Side-chain substitutions in a minibinder against molybdopterin synthase

The target was the catalytic subunit of bacterial molybdopterin synthase: MTTTVHLSVQTDDFDPALEQARLSDNAAVGGVVTFTGLVRDNNLDDHVSGLYLEHYPGMTESALQTIIDEASERWSLYAVSVIHRVGQLHPTDRIVFVGTASAHRQDAFAACDFIMDYLKTRAPFWKKETTPEGDRWIEERQSDKDAAQRWQG

The starting binder was a 70-residue miniprotein: MPSQEFKEILAEAERLVEKGEFNEKSAIRIFKKAFASIQENGVPSAELMARFSEINKPYRDEILAEIEAQ

A model of the two together, with the target as the first chain:
């Protein structure tokens, strides 16, 4: 089965409605599941101007494609859309979109959850905060590592 | 040990730079090792990723071309 994939790592914002329309543009689709991740203000203190996302160009896209390929092997998916922003972001900005389309809702839900869990641990994005004293790195949370482990095997 | 294998890969790249032997061919080889390690063990710390990205920066275009050719 060939899954239609839209994959982009970009600085510009994206339109979730366009992505949802793209995911559902197939009469065989019975369920679409989407997730939109947003920058939360509780990750910023009073002196931080914003959140800067870095990535490793090429490696990032290859890692995301590998995750999508694995999801497509585990579930019958008609379409997958993955968009991740990089660069300067502020609270309420959209940061990531994952959408999956399948004949059945269980597959669409599972695949979306799988892709998000592995994205957080396998895709080389990292966060830098700019403060008056300089840049500092934000470390990955253990809960993200635990969530990804449930898909092993 | 999610970052131990990655630390060894980074150390190899750093040794090659110190010897003047880090070039397009070795940068691509090291990139492929790092990618495989990340797929198997997960992404290491932000500090390690930033250091790795910086050491490969002179060869980024060549690495991207190699990825696109495959």
């Amino acid at each position: 089965m060939t899954t239609t994939v839209h994959l982009s790592v970009q600085t510009d914002d994206f339109d979730p409605a366009l992505e949802q329309a793209r995911l559902s543009d197939n009469a065989a689709v019975g369920g679409v599941v989407t997730f939109t991740g947003l920058v939360r203000d509780n990750n910023l203190d009073d002196h931080v101007s914003g959140l800067y996302l870095e990535h490793y160009p090429g490696m990032t896209e290859s890692a995301l494609q590998t995750i999508i390929d694995e999801a497509s092997e585990r579930w019958s998916l008609y379409a997958v859309s993955v968009i991740h922003r990089v660069g300067q972001l502020h609270p309420t900005d959209r940061i990531v979109f994952v959408g999956t389309a399948s004949a059945h809702r269980q597959d669409a839900f599972a695949a979306c959850d799988f892709i998000m869990d592995y994205l957080k641990t396998r895709a080389p994005f990292w966060k830098k905060e700019t403060t008056p004293e300089g840049d500092r790195w934000i470390e990955e949370r253990q809960s993200d590592k635990d969530a990804a482990q449930r898909w092993q095997g | 040990m999610p970052s131990q294998e990655f630390k060894e890969i980074l150390a190899e790249a750093e040794r090659l730079v110190e010897k003047g032997e880090f070039n397009e061919k070795s940068a691509i080889r090291i990139f492929k090792k790092a990618f495989a390690s990340i797929q198997e063990n997960g992404v290491p710390s932000a500090e390690l990723m930033a250091r790795f990205s910086e050491i490969n920066k002179p060869y980024r275009d060549e690495i991207l071309a190699e990825i696109e050719a495959q």

Structures and outcomes were computed rather than measured, with each effect judged by comparing predicted interfaces.

The first trial made Q39M+S53Y in the binder. Q39, in helix 2, had grazed target A63, T66 and R122, while S53, in helix 3, lay against target Y56 and W126. The variant came out far ahead in the prediction and became the parent, the design on which further substitutions were made. M39 packed against the residues glutamine had grazed and formed a backbone hydrogen bond to target R122, while Y53 met target Y56 and P57. Either may have helped by burying more nonpolar surface.

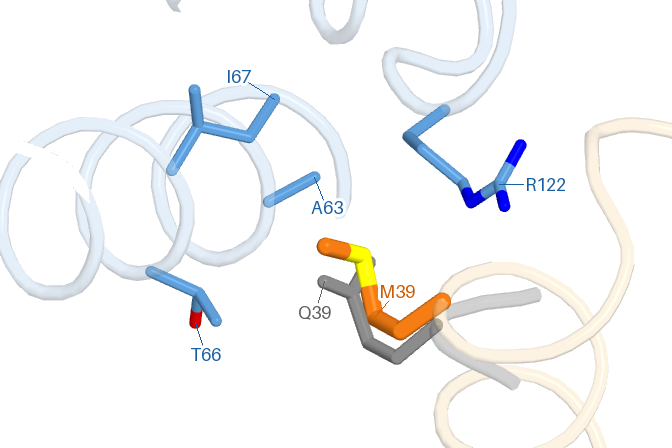
Q39M, with the old side chain gray, the new one orange, and target A63, T66, I67 and R122 blue. Here and below, any dashes link polar atoms that lie close in one sampled model; only those that persist from model to model count as bonds in the text.

Next came F31I+I38L+N56V. F31 had rested on target Y56 and M59, I38 on target M59 and R122, and N56 had hydrogen-bonded to target Y56. Predicted affinity was much lower. The binder could not be placed reliably, leaving no contacts to interpret.

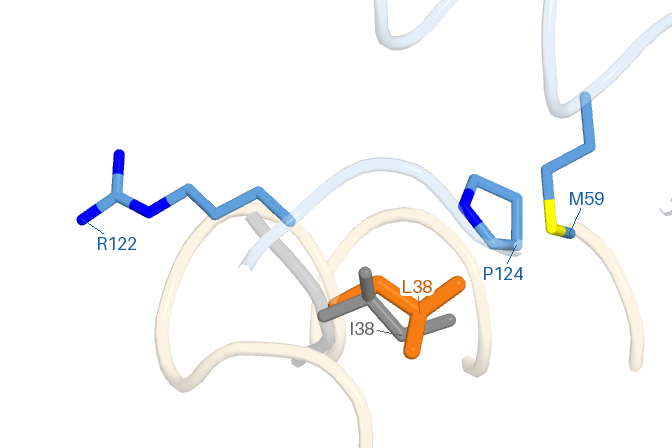
I38L beside target M59, R122 and P124.

F31I+A34S changed the same phenylalanine along with an alanine that skimmed target M59. The pair came out behind in the prediction. I31 still reached target Y56 and M59, but binder N56 lost its hydrogen bond and binder I38 and A50 lost some packing. A smaller residue at 31 or a polar one at 34 may have loosened the fit.

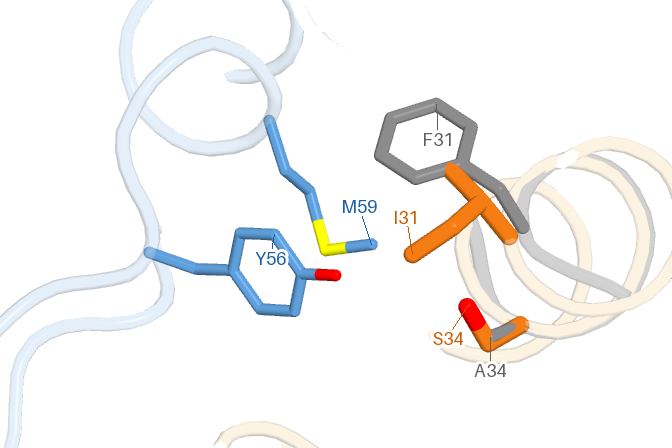
F31I+A34S with target Y56 and M59.

Before M49K+F52I+R60F, M49 had lain against target Y56 and W126, F52 against target Y56, and R60 had brushed target P57. This variant fell far behind in the prediction. K49 contacted target P124 and W126 and hydrogen-bonded to the backbone of target F125. F60 met target Y56 and P57, but I52 hardly reached that tyrosine. Placing a charge among nonpolar rings may have cost more than the new contacts returned.

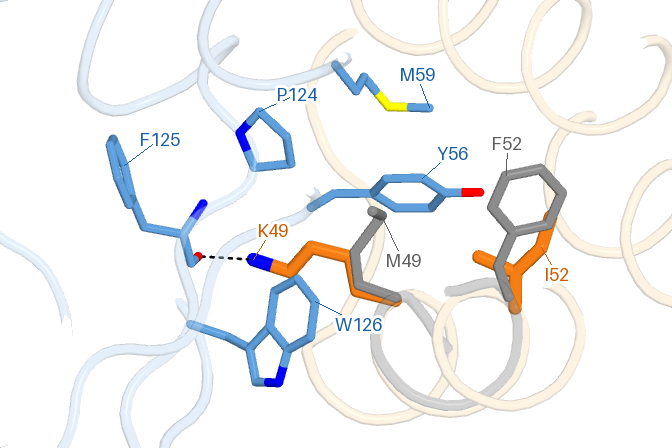
M49K+F52I among target Y56, M59, P124, F125 and W126.

I38V+V43A+S45A shortened three side chains. I38 had contacted target M59 and R122, the loop residue V43 had covered target R122, A123 and P124, and S45 had grazed target E139. Predicted affinity was lower. A43 kept the backbone hydrogen bond to target T121 but lost valine's packing, and V38 made only glancing contact, suggesting that nonpolar bulk mattered here.

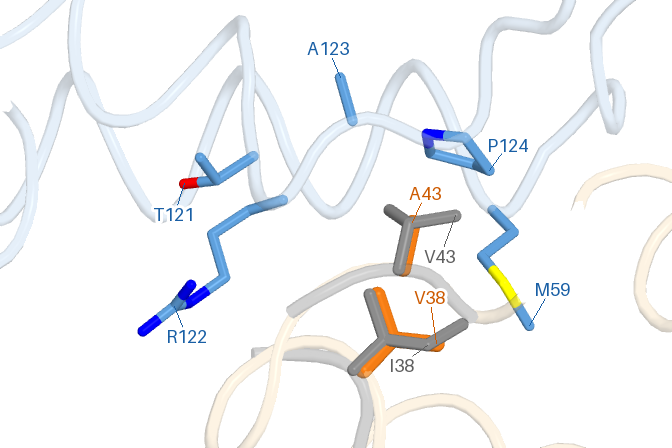
I38V+V43A near target M59 and T121 to P124.

In A46I+M49N, the replaced alanine had sat against target W126 and W137, and the methionine against target Y56 and W126. The prediction put the variant far behind. No dependable binding arrangement emerged, so crowding at 46 and misplaced polarity at 49 remained conjectures.

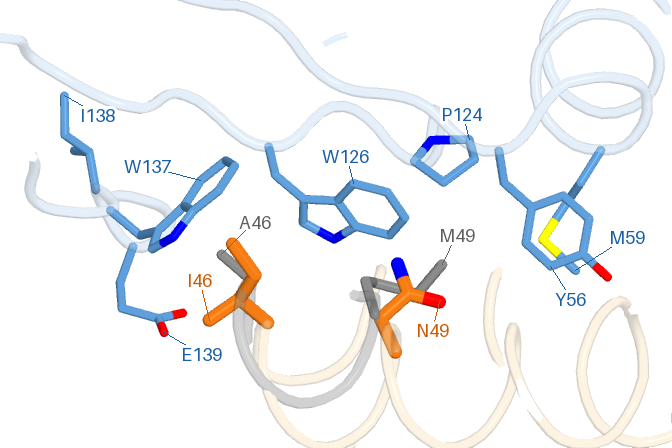
A46I+M49N with target Y56, P124, W126 and W137.

F35L+V43D altered a phenylalanine lying on target M59, S62 and A63, and the valine covering target R122 to P124. Predicted affinity dropped sharply. L35 lost target S62, while D43 kept its backbone hydrogen bond but left target A123 and P124. A carboxylate, which is costly to withdraw from water, probably suited this patch poorly.

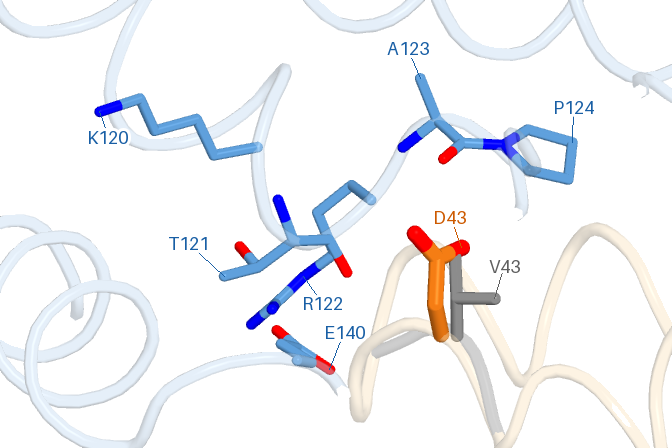
V43D beside target K120 to P124 and E140.

M39L+E40D+Y53F followed. M39 had spanned target A63, T66 and R122, E40 had made a backbone hydrogen bond to that arginine, and Y53 had met target Y56 and P57. Predicted affinity was far lower. L39 packed only against target T66, although both backbone bonds survived and F53 kept tyrosine's partners. Branched leucine may have lacked methionine's reach, but the other substitutions could also have contributed.

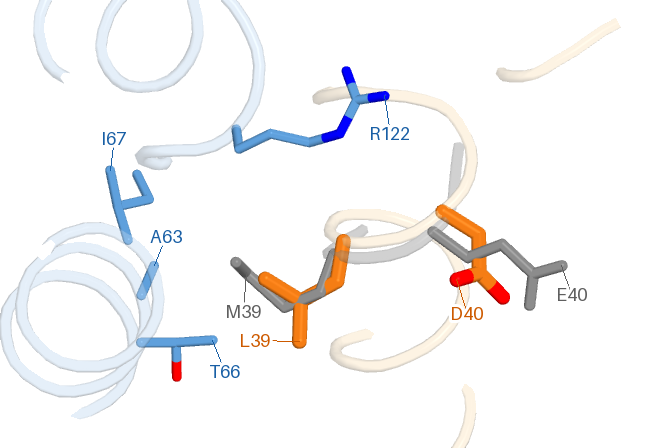
M39L+E40D with target A63, T66, I67 and R122.

The ninth trial made F35L+E47R+F52L. F35 had contacted target M59, S62 and A63, F52 had contacted target Y56, and E47 had no lasting partner. The variant came out ahead in the prediction and became the parent. Both leucines preserved the phenylalanines' contacts, and R47 lay against target W137, plausibly because arginine pairs well with an aromatic face. Binder A34 also settled onto target M59. The presence of F35L here pointed to V43D as the likelier cause of the earlier decline.

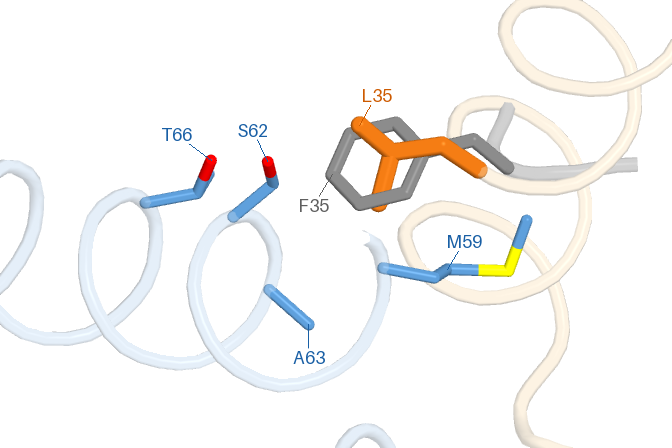
F35L beside target M59, S62, A63 and T66.

G42N+V43Q+M49G replaced a glycine skimming target T121 and R122, the valine on target R122 to P124, and a methionine now touching target Y56, P124 and W126. It finished far behind the new parent in the prediction. N42 had no stable contact, Q43 traded valine's interactions for a hydrogen bond to the backbone of target A123, and G49 scarcely met the target. Lost hydrophobic packing was the likely cause.

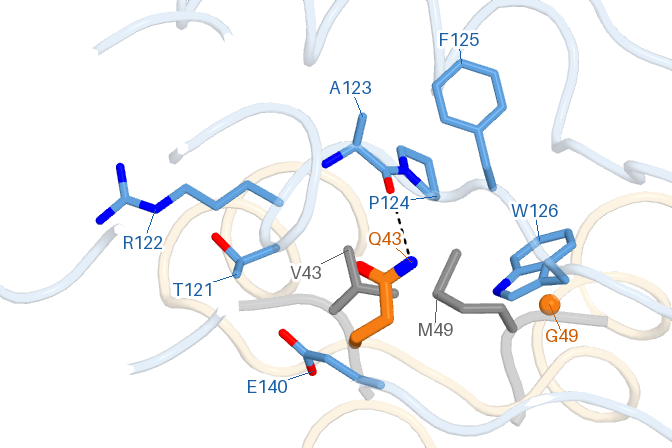
V43Q+M49G near target T121 to W126.

In F31V+S45P+M49H, F31 had covered target Y56, G58 and M59, S45 had brushed target E139, and M49 had nestled among target Y56, P124 and W126. Predicted affinity was much lower, and the binder's placement was too uncertain to show why. Every replacement of M49 had accompanied a large decline, though none was tested alone.

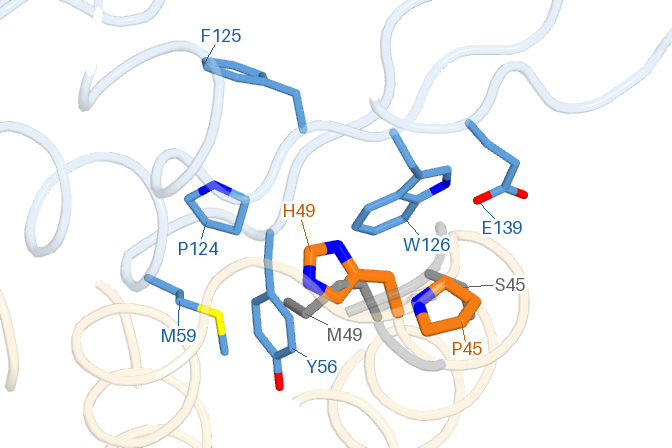
S45P+M49H with target Y56, P124, W126 and E139.

Y53I+L64E exchanged the tyrosine on target Y56 and P57 and a leucine at the fringe of target P57 and G58. The pair came out behind in the prediction. I53 touched target Y56 and W126, and E64 found no regular partner. An aromatic ring at 53 may have fitted the target's proline better than a branched chain could.

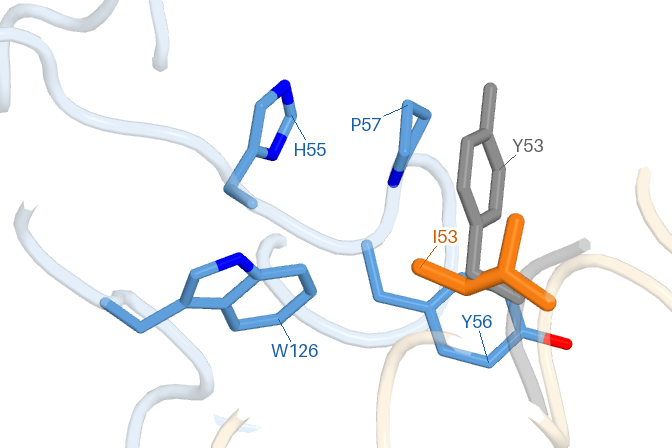
Y53I beside target H55, Y56, P57 and W126.

Before E40R+A46G+E66Y, E40 had only grazed target R122, A46 had rested on target W126 and W137, and E66 had made no consistent contact. Predicted affinity was higher, and this variant became the parent. R40 lightly touched target R122 and Q152, G46 skimmed the tryptophans, and Y66 stayed unengaged. These contacts did not explain the gain, though altered charge or extra room beside the tryptophans might have contributed.

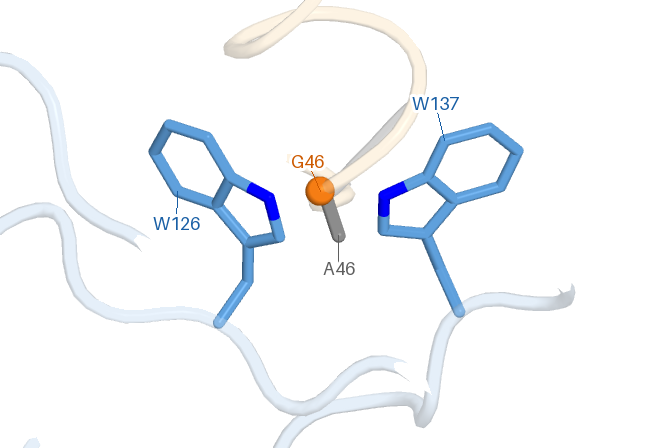
A46G with target W126 and W137.

A50G+L52Y+Y53I fell within helix 3, where A50 had met target W126 and W137, L52 target Y56, and Y53 target Y56 and P57. The prediction placed it far behind. G50 lost its contacts and I53 again missed target P57, although Y52 reached target Y56 and M59. Glycine may have both left a gap and weakened the helix.

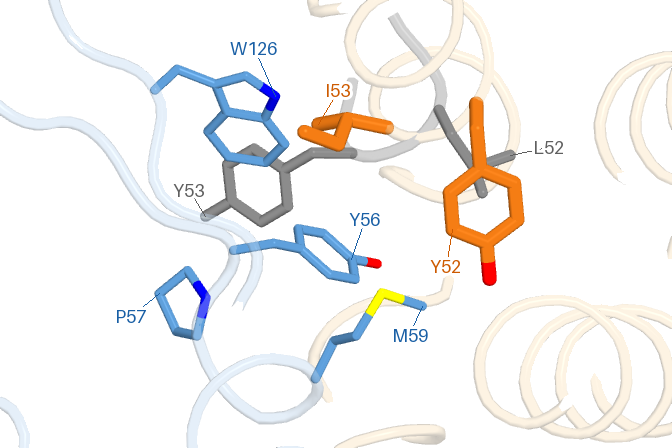
L52Y+Y53I among target Y56, P57, M59 and W126.

L35M+R47L changed the leucine on target M59, S62 and A63 and the arginine on target W137. Predicted affinity was lower. M35 kept the same partners, whereas L47 hardly reached the tryptophan, consistent with a useful interaction between arginine and that ring.

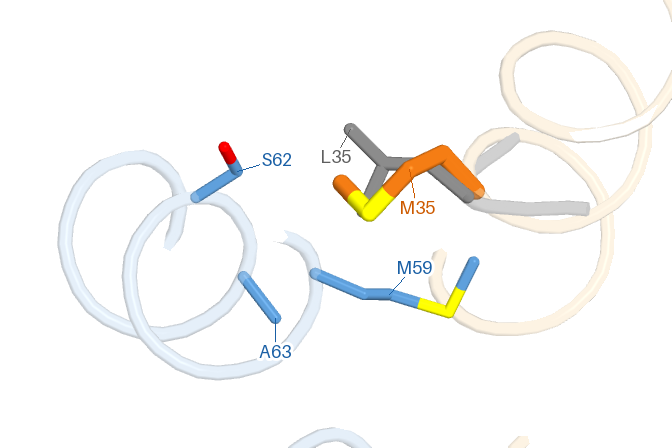
L35M beside target M59, S62 and A63.

In A34L+A50G+L64A, A34 had contacted target M59, A50 target W126 and W137, and L64 had brushed target G58. The variant came out far behind in the prediction. L34 added target Y56, but binder L52 lost that contact, G50 only grazed target W126, and A64 was disengaged. Crowding at 34 or the missing methyl group at 50 could have been responsible.

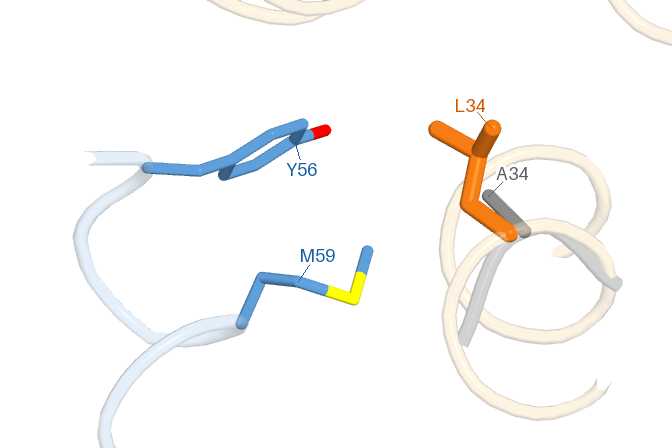
A34L with target Y56 and M59.

K19N+N23T+Y66D involved binder residues without persistent target contacts. Predicted affinity was essentially unchanged, and the parent was retained. The new residues also stayed clear of the target, suggesting that Y66 had added little to the earlier gain.

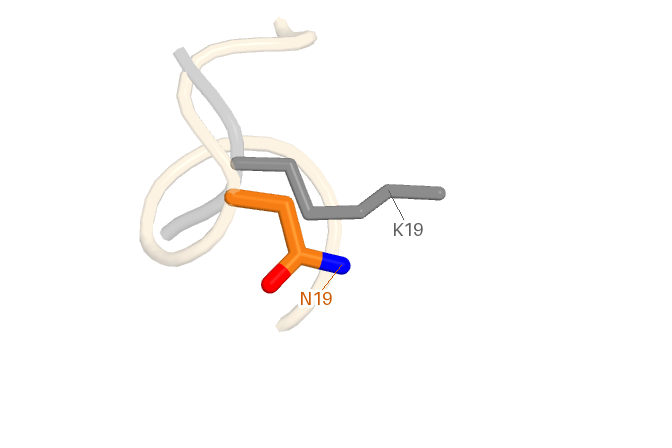
K19N, with no target residue near enough to be drawn.

The best design overall came from the thirteenth trial, carried F35L+Q39M+E40R+A46G+E47R+F52L+S53Y+E66Y, and stood far ahead of the start in the prediction, with a confidently modelled interface.

Its sequence was: MPSQEFKEILAEAERLVEKGEFNEKSAIRIFKKALASIMRNGVPSGRLMARLYEINKPYRDEILAYIEAQ

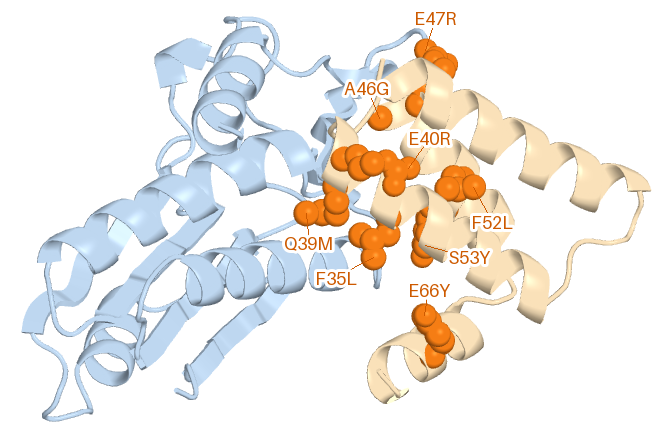
The final complex, with the target pale blue, the binder pale orange and side chains differing from the start as orange spheres.

Taken together, the predictions favored a largely nonpolar face built from helices 2 and 3 and their connecting loop, although grouped substitutions left individual contributions uncertain. In helix 2, this meant aromatic F31, small A34 and aliphatic L35 and I38 around target M59, with long, flexible M39 reaching target A63, T66 and R122. In the loop, V43 combined a backbone hydrogen bond to target T121 with hydrophobic cover for target R122 to P124. In helix 3, binder M49, L52, aromatic Y53 and hydrogen-bonding N56 surrounded target Y56, while small G46 and A50 faced target W126 and W137, and binder R47 lay along the latter. The predictions disfavored designs with polar or shortened side chains at binder positions 43 and 49, without a ring at 31 or 53, with glycine at 50, or with added bulk at 34 or 46.